A phenylalanine on a β-strand sits in the middle of this binding site, with lysines and arginines toward the edges. The target is an acylphosphatase from Candidatus Methanollivieraceae, possibly one domain of the protein, and the binder is a 117-residue nanobody. Every structure and binding change described here is a model's prediction, not an experimental observation.

Target sequence: MRLKAMISGRVHDIGYRVFLTNIALEFGTDRFNVFNTFMEGKESVVCLIDAEEEILNALKERINTQIPDGVIIEEIKYADYKNTVPPIERCMQVLKNRRFLACENVPQQNVSFCVHQIRDLIAFSRHEIKDFVAYANL

Starting nanobody: QVQLQESGGGLVQAGGSLRLSCKASGIISRFTFITWYRQAPGKERELVALIYSDGETNTVDSVKGRFTISRDNVQNTVYLEMNNLKPEDTAVYYCNAENVIRDEDYWGQGTQVTVSS

Modelled complex:
């Protein structure tokens, strides 16, 4: 099943796309895309996920209940998505290429950590995902 | 309703270059992302490169360093610059424009690229 989540608020360049990608990795989701956009002039993040219904429900629960420091969520909309969701490695490549911009709004003491999280995304195996997520949440 | 028209395909020798264009009949900056796909004979259609509304790009590993996606919001055109072309790049190349927020999805008719050795 394919889902889109449209998340509006203070969500750009504070590590939120990295946080969402790590949740997808934790659930073993290999079809995932995340990107910044604007909806009605508001900062927004869109997630596209192709996974089993149980995984989609668990992802929605995590998105609704786990809000990283510095993130402010004003609205979340869920809908069915009908198009192809690319392999997760593609959004990881985008985050890696823009690692300094993806971390632009994190507190200064956390910038180096945020940048290293992006660099390490593609190096982790599924067995190491739990440890990487714990590291990312610092 | 938006129409997409690809152009710039043709026959080229290995090692050569081509630039594909995808001209839109409407404003392309409203799309969430625009994607180039290709389909070789007897193979499934595959994603080649995409460009997000903020200008960020992504390319597949098989063409990384050889292909570059870009756009011109004034001309409402997306480009695929293809360098160091190889016979395995032979395919019909398709442009796709999507607005994920509005559930909009548009495809061009495709342009043939043939790379001879």
């Amino acid at each position: 099943m394919r889902l889109k989540a449209m998340i509006s608020g203070r969500v750009h360049d504070i590590g939120y796309r990295v946080f969402l990608t790590n949740i997808a990795l934790e659930f073993g989701t290999d079809r995932f895309n995340v990107f910044n956009t604007f909806m009605e002039g508001k900062e927004s993040v869109v997630c596209l996920i192709d996974a089993e219904e149980e995984i989609l429900n668990a992802l929605k629960e995590r998105i609704n209940t786990q809000i990283p420091d510095g993130v402010i969520i004003e609205e979340i909309k869920y809908a069915d998505y009908k198009n192809t969701v690319p392999p997760i490695e593609r959004c990881m490549q985008v985050l890696k290429n823009r690692r300094f911009l993806a971390c632009e709004n994190v507190p200064q003491q956390n910038v180096s950590f945020c940048v290293h999280q992006i660099r390490d995304l593609i190096a982790f195996s599924r067995h190491e995902i739990k440890d990487f997520v714990a590291y990312a949440n610092l | 309703q938006v129409q997409l028209q690809e152009s710039g395909g043709g026959l080229v020798q290995a090692g050569g270059s081509l630039r594909l264009s995808c001209k839109a009949s409407g404003i392309i900056s409203r799309f969430t992302f625009i994607t180039w796909y290709r389909q070789a004979p007897g193979k499934e259609r595959e994603l080649v490169a995409l460009i997000y509304s903020d200008g960020e790009t992504n390319t597949v590993d098989s063409v990384k360093g050889r292909f570059t996606i870009s756009r011109d919001n004034v001309q409402n055109t997306v480009y695929l610059e293809m360098n160091n072309l190889k016979p395995e790049d032979t395919a019909v190349y398709y442009c796709n424009a999507e607005n994920v927020i509005r559930d909009e999805d548009y495809w061009g008719q495709g342009t043939q690229v043939t790379v001879s050795s």

Numbering runs sequentially along each chain and follows no antibody scheme. All mutations are in the binder, and each trial is compared with the working design, the best so far.

## Trial 1: position 103

Q: What does p.Asp103Gly do in CDR3?

A: It is predicted to be neutral. Asp103 forms a salt bridge with the target's Lys4, whereas glycine makes no steady contact. The bridge seems to add little, perhaps because pairing the charges barely repays the cost of removing their water. The starting nanobody remains the working design.

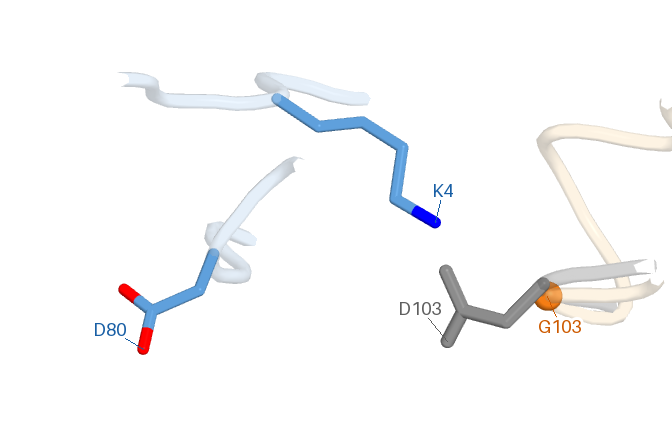
p.Asp103Gly beside target Lys4 and Asp80, with the old side chain in gray, the new in orange and target residues in blue. In every panel, a dashed line is a polar contact in that particular model; only those that persist from model to model count as bonds in the text.

## Trial 2: position 98

Q: How does the CDR3 mutation p.Glu98His fare?

A: It ranks far lower and is dropped. Glu98 hydrogen-bonds to the target's Tyr81 and Asn83 and packs against both. With histidine, the model cannot place the binder confidently, so there are no new contacts to read. A short, rigid ring probably cannot reproduce the reach and hydrogen bonding of glutamate's carboxylate.

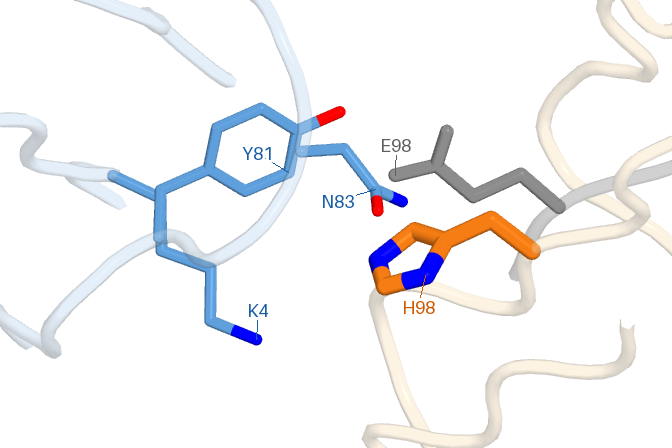
p.Glu98His with target Lys4, Tyr81 and Asn83.

## Trial 3: positions 53, 58 and 96

Q: What follows from p.Ser53Gly/p.Asn58Thr/p.Asn96Leu, spanning CDR2 and CDR3?

A: The combination ranks higher and becomes the working design. Position 53 has no steady target contact before or after. Thr58 packs against the target's Arg90, as asparagine did, and Leu96 grazes the target's Asn83, where asparagine had no lasting contact. These small differences do not explain the gain, and no one mutation can be credited.

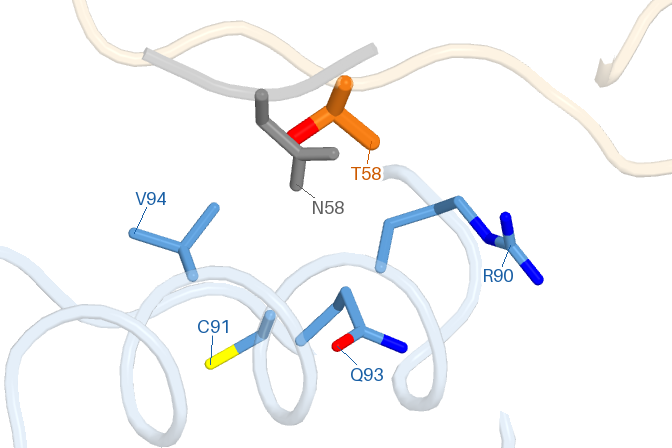
p.Asn58Thr with target Arg90, Cys91, Gln93 and Val94.

## Trial 4: position 103

Q: How does p.Asp103Phe compare with the working design?

A: The calculation strongly disfavors it, and aspartate stays. The salt bridge to target Lys4 is no longer possible, and no reliable binding pose emerges. Since glycine gives up that bridge harmlessly in trial 1, the likelier problem is a bulky, nonpolar ring in a charged neighborhood.

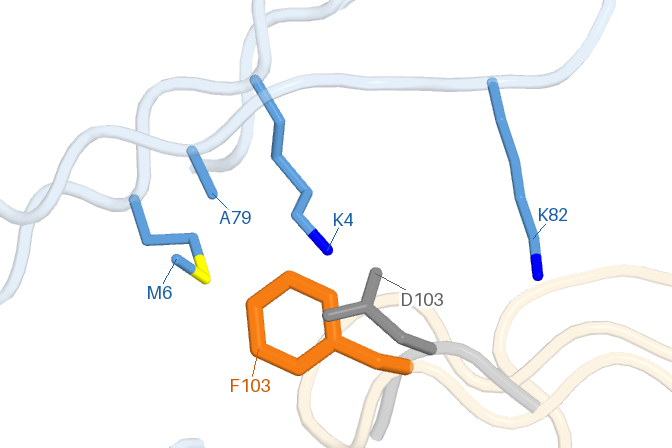
p.Asp103Phe with target Lys4, Met6, Ala79 and Lys82.

## Trial 5: position 32

Q: What is the effect of p.Thr32His in CDR1?

A: It is predicted to be beneficial and is carried forward. Like threonine, His32 packs on the target's central Phe35, but it also hydrogen-bonds to target Thr37. An imidazole ring offers both a flat packing face and polar nitrogens, which plausibly suits this pair of neighbors. The gain comes even though binder Val100 loses its packing on target Tyr81.

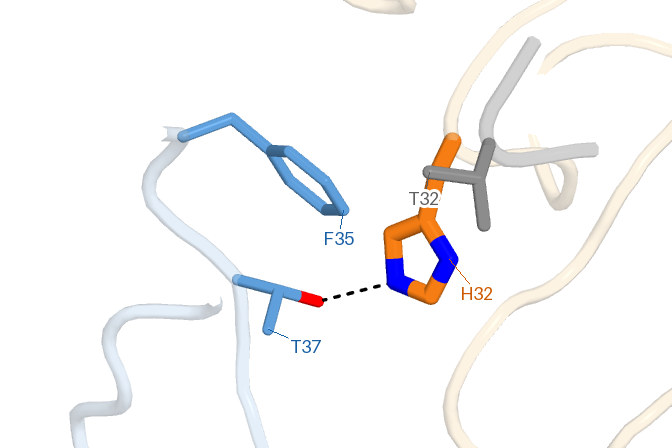
p.Thr32His with target Phe35 and Thr37.

## Trial 6: positions 54, 59 and 98

Q: How do the conservative swaps p.Asp54Glu/p.Thr59Ser/p.Glu98Asp in CDR2 and CDR3 turn out?

A: Together they are predicted to destabilize the complex severely, so none is kept. Glu54 retains the packing and salt bridge with target Arg98 but loses a backbone hydrogen bond to it. Ser59 loses the backbone hydrogen bond to target Arg90. Asp98 still hydrogen-bonds to target Tyr81 and Asn83, yet packs on neither.

Elsewhere, binder Phe33 leaves target Phe35 and meets Pro86, and binder His32 loses its bond to target Thr37. Changing side-chain lengths may shift the whole binder, but the trial cannot single out a cause.

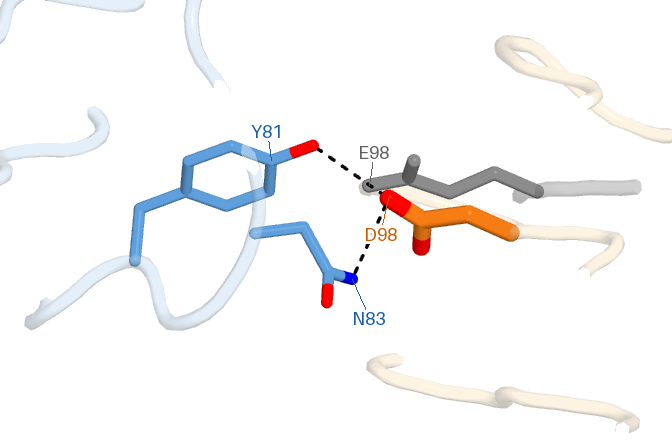
p.Glu98Asp with target Tyr81 and Asn83.

## Trial 7: position 59

Q: What does p.Thr59Ser do alone?

A: The ranking is essentially unchanged, and threonine stays. The backbone hydrogen bond to target Arg90 disappears again, apparently at little cost. That points to the mutations at 54 and 98, or to the combination, as the source of the loss in trial 6.

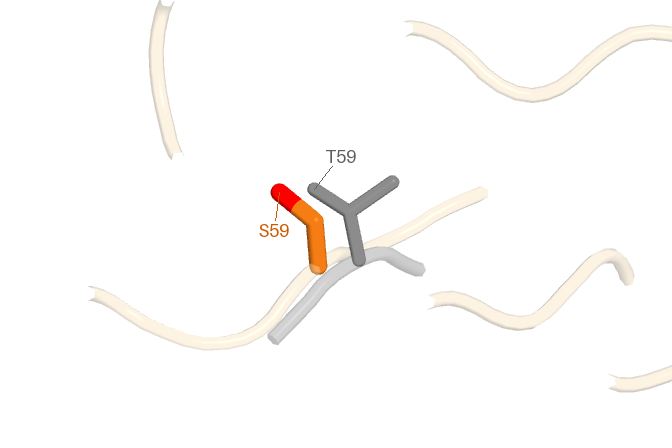
p.Thr59Ser, with no target residue close enough to draw.

## Trial 8: position 58

Q: Where does the CDR2 mutation p.Thr58Asp rank?

A: It ranks lower and is set aside. Aspartate keeps threonine's packing on target Arg90 and adds a salt bridge to it, so the contacts alone would suggest a gain. One possibility is that shielding a charge from water near the target's nonpolar Val94 costs more than the bridge returns.

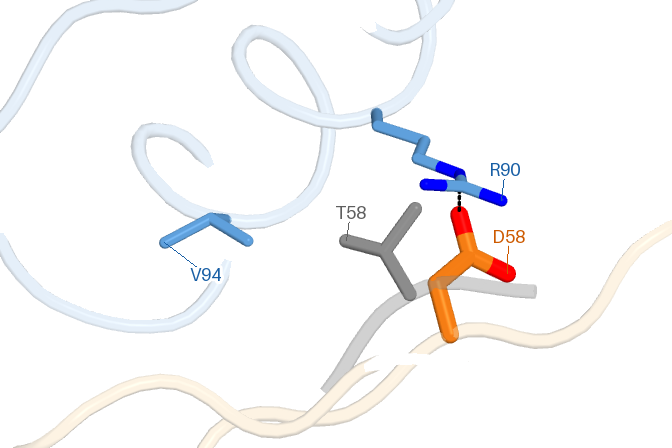
p.Thr58Asp with target Arg90 and Val94.

## Trial 9: positions 32, 56 and 96

Q: What happens with p.His32Leu/p.Glu56Gln/p.Leu96Thr, one mutation in each CDR?

A: The set is heavily disfavored by the calculation and is discarded. In the working design, His32 engages target Phe35 and Thr37, Glu56 packs on target Val94 and Arg98 and forms a salt bridge with the latter, and Leu96 brushes target Asn83. The variant has no dependable pose. Leucine's side chain cannot hydrogen-bond and glutamine lacks a charge, so two separate anchors may weaken at once, though their shares are unknown.

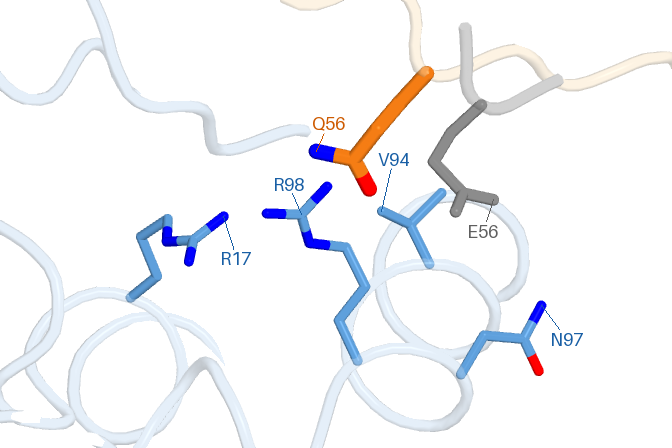
p.Glu56Gln with target Arg17, Val94, Asn97 and Arg98.

## Trial 10: position 59

Q: How does the calculation treat p.Thr59Val?

A: It predicts a neutral change, leaving the working design as it is. Valine has threonine's shape without the hydroxyl and preserves the backbone hydrogen bond to target Arg90. With serine also tolerated, this side chain appears to matter little to the interface.

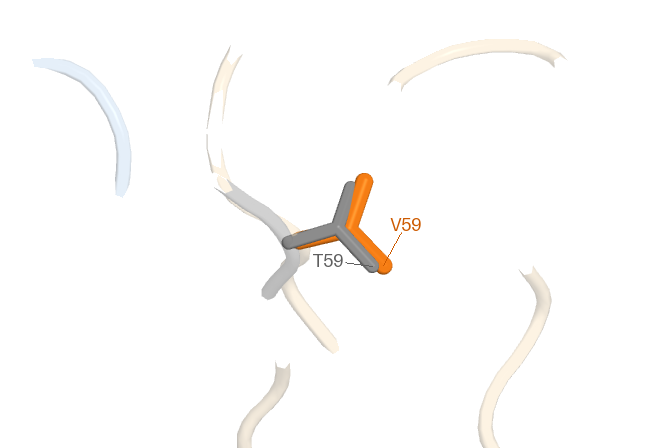
p.Thr59Val, with no target residue near enough to be shown.

## Trial 11: positions 52, 96 and 103

Q: What comes of p.Tyr52Ile/p.Leu96Ile/p.Asp103Gly in CDR2 and CDR3?

A: This variant ranks much lower and goes no further. Tyr52 packs on target Asn33 and Phe35 and hydrogen-bonds to Asn33, while isoleucine keeps only the Phe35 contact. Ile96 loses the light touch on target Asn83. Gly103 exchanges the salt bridge to target Lys4 for a backbone hydrogen bond to Lys82.

Because p.Asp103Gly is neutral in the starting design and Leu96 makes so little contact, losing the tyrosine is the leading suspect, although it is not tested alone.

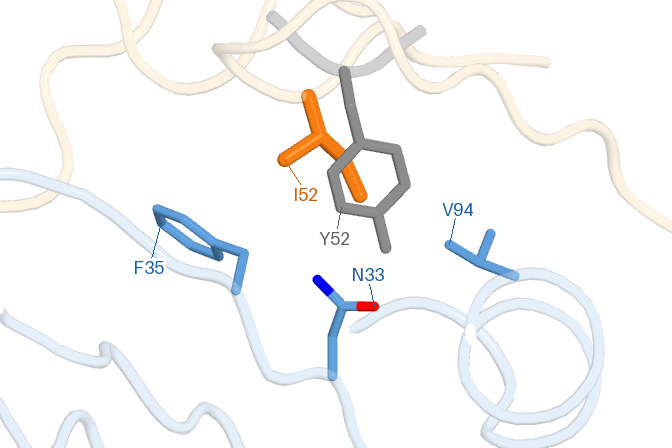
p.Tyr52Ile with target Asn33, Phe35 and Val94.

## Trial 12: positions 54, 58 and 96

Q: What is predicted for p.Asp54Gly/p.Thr58Asn/p.Leu96Asn, which restores two starting residues?

A: It is predicted to be deleterious and is not adopted. Gly54 gives up all of aspartate's contacts with target Arg98, and Asn96 no longer reaches target Asn83. Asn58 still packs on target Arg90 and gains hydrogen bonds to it and to Gln93, while binder Asp105 loses a salt bridge with target Lys82. The decline could reflect either the loss of Asp54 or the partial reversal of trial 3.

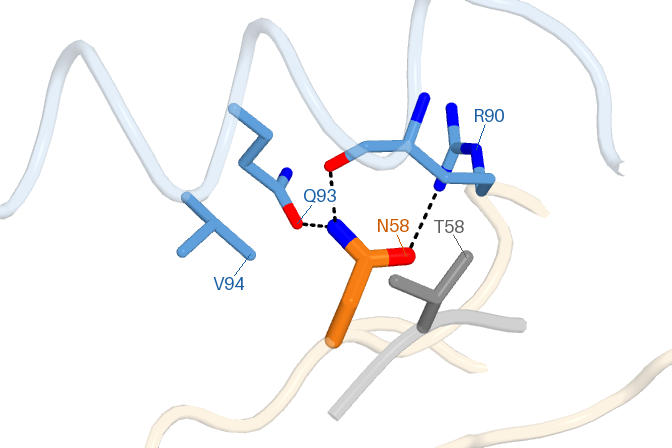
p.Thr58Asn with target Arg90, Gln93 and Val94.

## Trial 13: position 33

Q: What does p.Phe33Leu do in CDR1?

A: It is strongly favored by the calculation and becomes the working design. Phenylalanine packs on target Phe35 and Leu48, whereas leucine touches only Phe35. Farther away, binder Leu47 in the framework now packs on target Arg90, and binder Thr58 gains hydrogen bonds to that arginine's side chain and backbone.

The smaller side chain may let the nanobody settle more comfortably against the target's helix. The gain survives the loss of salt bridges from binder Asp54 and Asp61 to target Arg98 and Arg90, respectively.

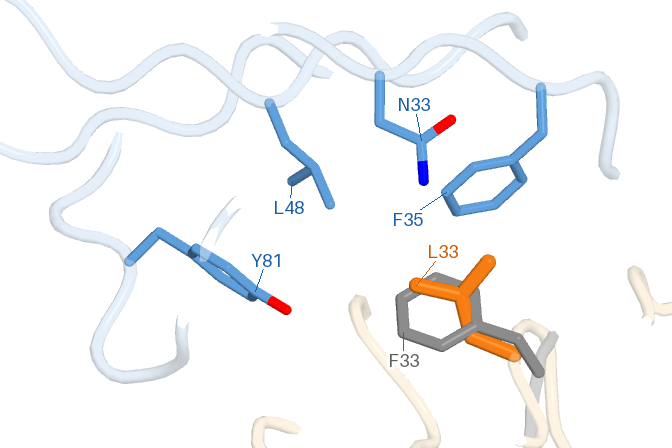
p.Phe33Leu with target Asn33, Phe35, Leu48 and Tyr81.

## Trial 14: position 100

Q: How does p.Val100Leu in CDR3 fare?

A: It is predicted to destabilize the complex, so valine stays. Val100 makes a backbone hydrogen bond to target Lys4 and, in the current working design, packs on Phe35 and Tyr81. Leucine keeps all of this and adds packing on target Lys4, Met39 and Val46. However, binder His32 loses its Phe35 packing and its hydrogen bond to Thr37, and binder Leu47 leaves Arg90. The extra bulk seems to displace more useful contacts.

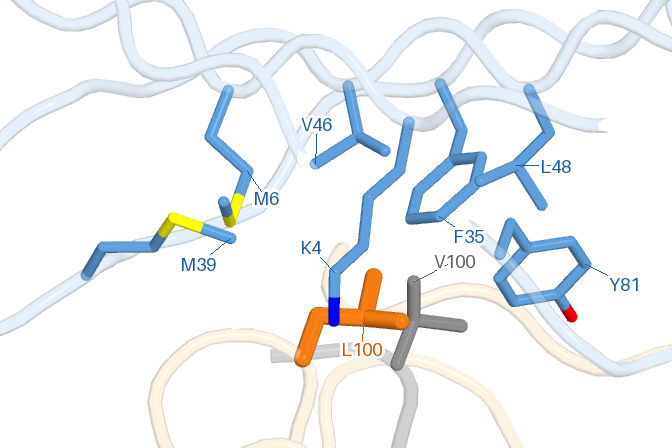
p.Val100Leu among target Lys4, Phe35, Met39, Val46 and Tyr81.

## Trial 15: position 100

Q: And what about p.Val100Gln?

A: It ranks far below the working design and is rejected. Glutamine keeps the backbone bond to target Lys4 and the packing on Phe35, and its side chain adds a hydrogen bond and packing with Lys4. It loses target Tyr81, however, and binder Thr58 loses side-chain hydrogen bonds to target Arg90 and Gln93. A longer, polar residue probably fits this largely nonpolar patch poorly in both size and chemistry.

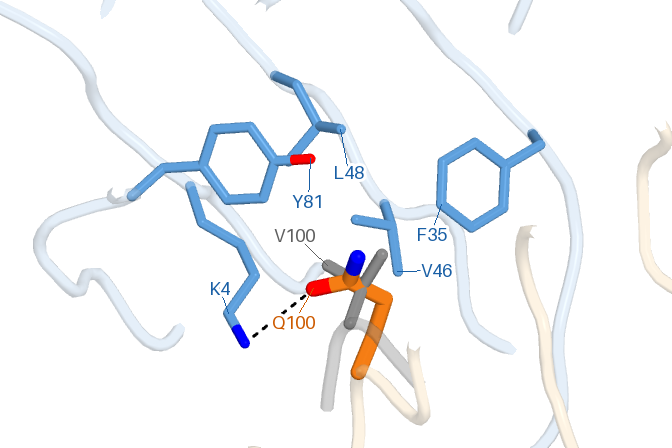
p.Val100Gln among target Lys4, Phe35, Val46, Leu48 and Tyr81.

## Trial 16: position 100

Q: What is the outcome of p.Val100Met?

A: The calculation disfavors it, and valine is retained. Methionine preserves valine's contacts and also packs on target Lys4, Val46 and Leu48. As with leucine, binder His32 loses its Phe35 packing and Thr37 hydrogen bond, and binder Leu47 leaves Arg90. Even a flexible nonpolar side chain appears too large here.

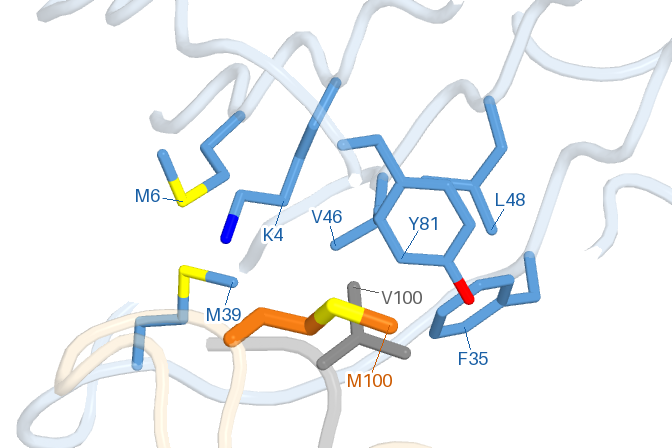
p.Val100Met among target Lys4, Phe35, Val46, Leu48 and Tyr81.

## The final design

The best design overall comes from trial 13 and carries p.Thr32His/p.Phe33Leu/p.Ser53Gly/p.Asn58Thr/p.Asn96Leu. It ranks far higher than the start, and its interface is predicted with confidence.

Final nanobody: QVQLQESGGGLVQAGGSLRLSCKASGIISRFHLITWYRQAPGKERELVALIYGDGETTTVDSVKGRFTISRDNVQNTVYLEMNNLKPEDTAVYYCLAENVIRDEDYWGQGTQVTVSS

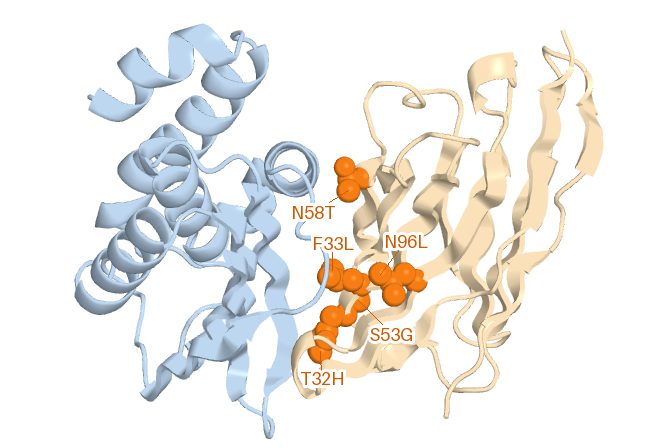
The whole final complex, with the target in pale blue, the binder in pale orange and side chains that differ from the start as orange spheres.

## What this target wants

Around target Phe35, the predictions favor fit over bulk: histidine at binder position 32, which also reaches target Thr37, leucine at 33 and compact valine at 100. Binder Tyr52 adds packing and a hydrogen bond to target Asn33, and Ile101, never varied, covers target Met6 and Met39.

Along the target's helix, they favor neutral threonine over aspartate at binder position 58, facing Arg90 and Gln93. Binder Glu56 pairs with target Arg98, though its value, like that of Tyr52, is never isolated. At target Tyr81 and Asn83, they favor keeping binder Glu98. Position 59 tolerates serine or valine, and 103 tolerates glycine.

The calculations argue against histidine at 98, phenylalanine at 103 and longer side chains at 100, especially polar glutamine. On this surface, an added salt bridge or wider packing does not by itself improve predicted binding, so each mutation is best judged by its effect on the whole interface.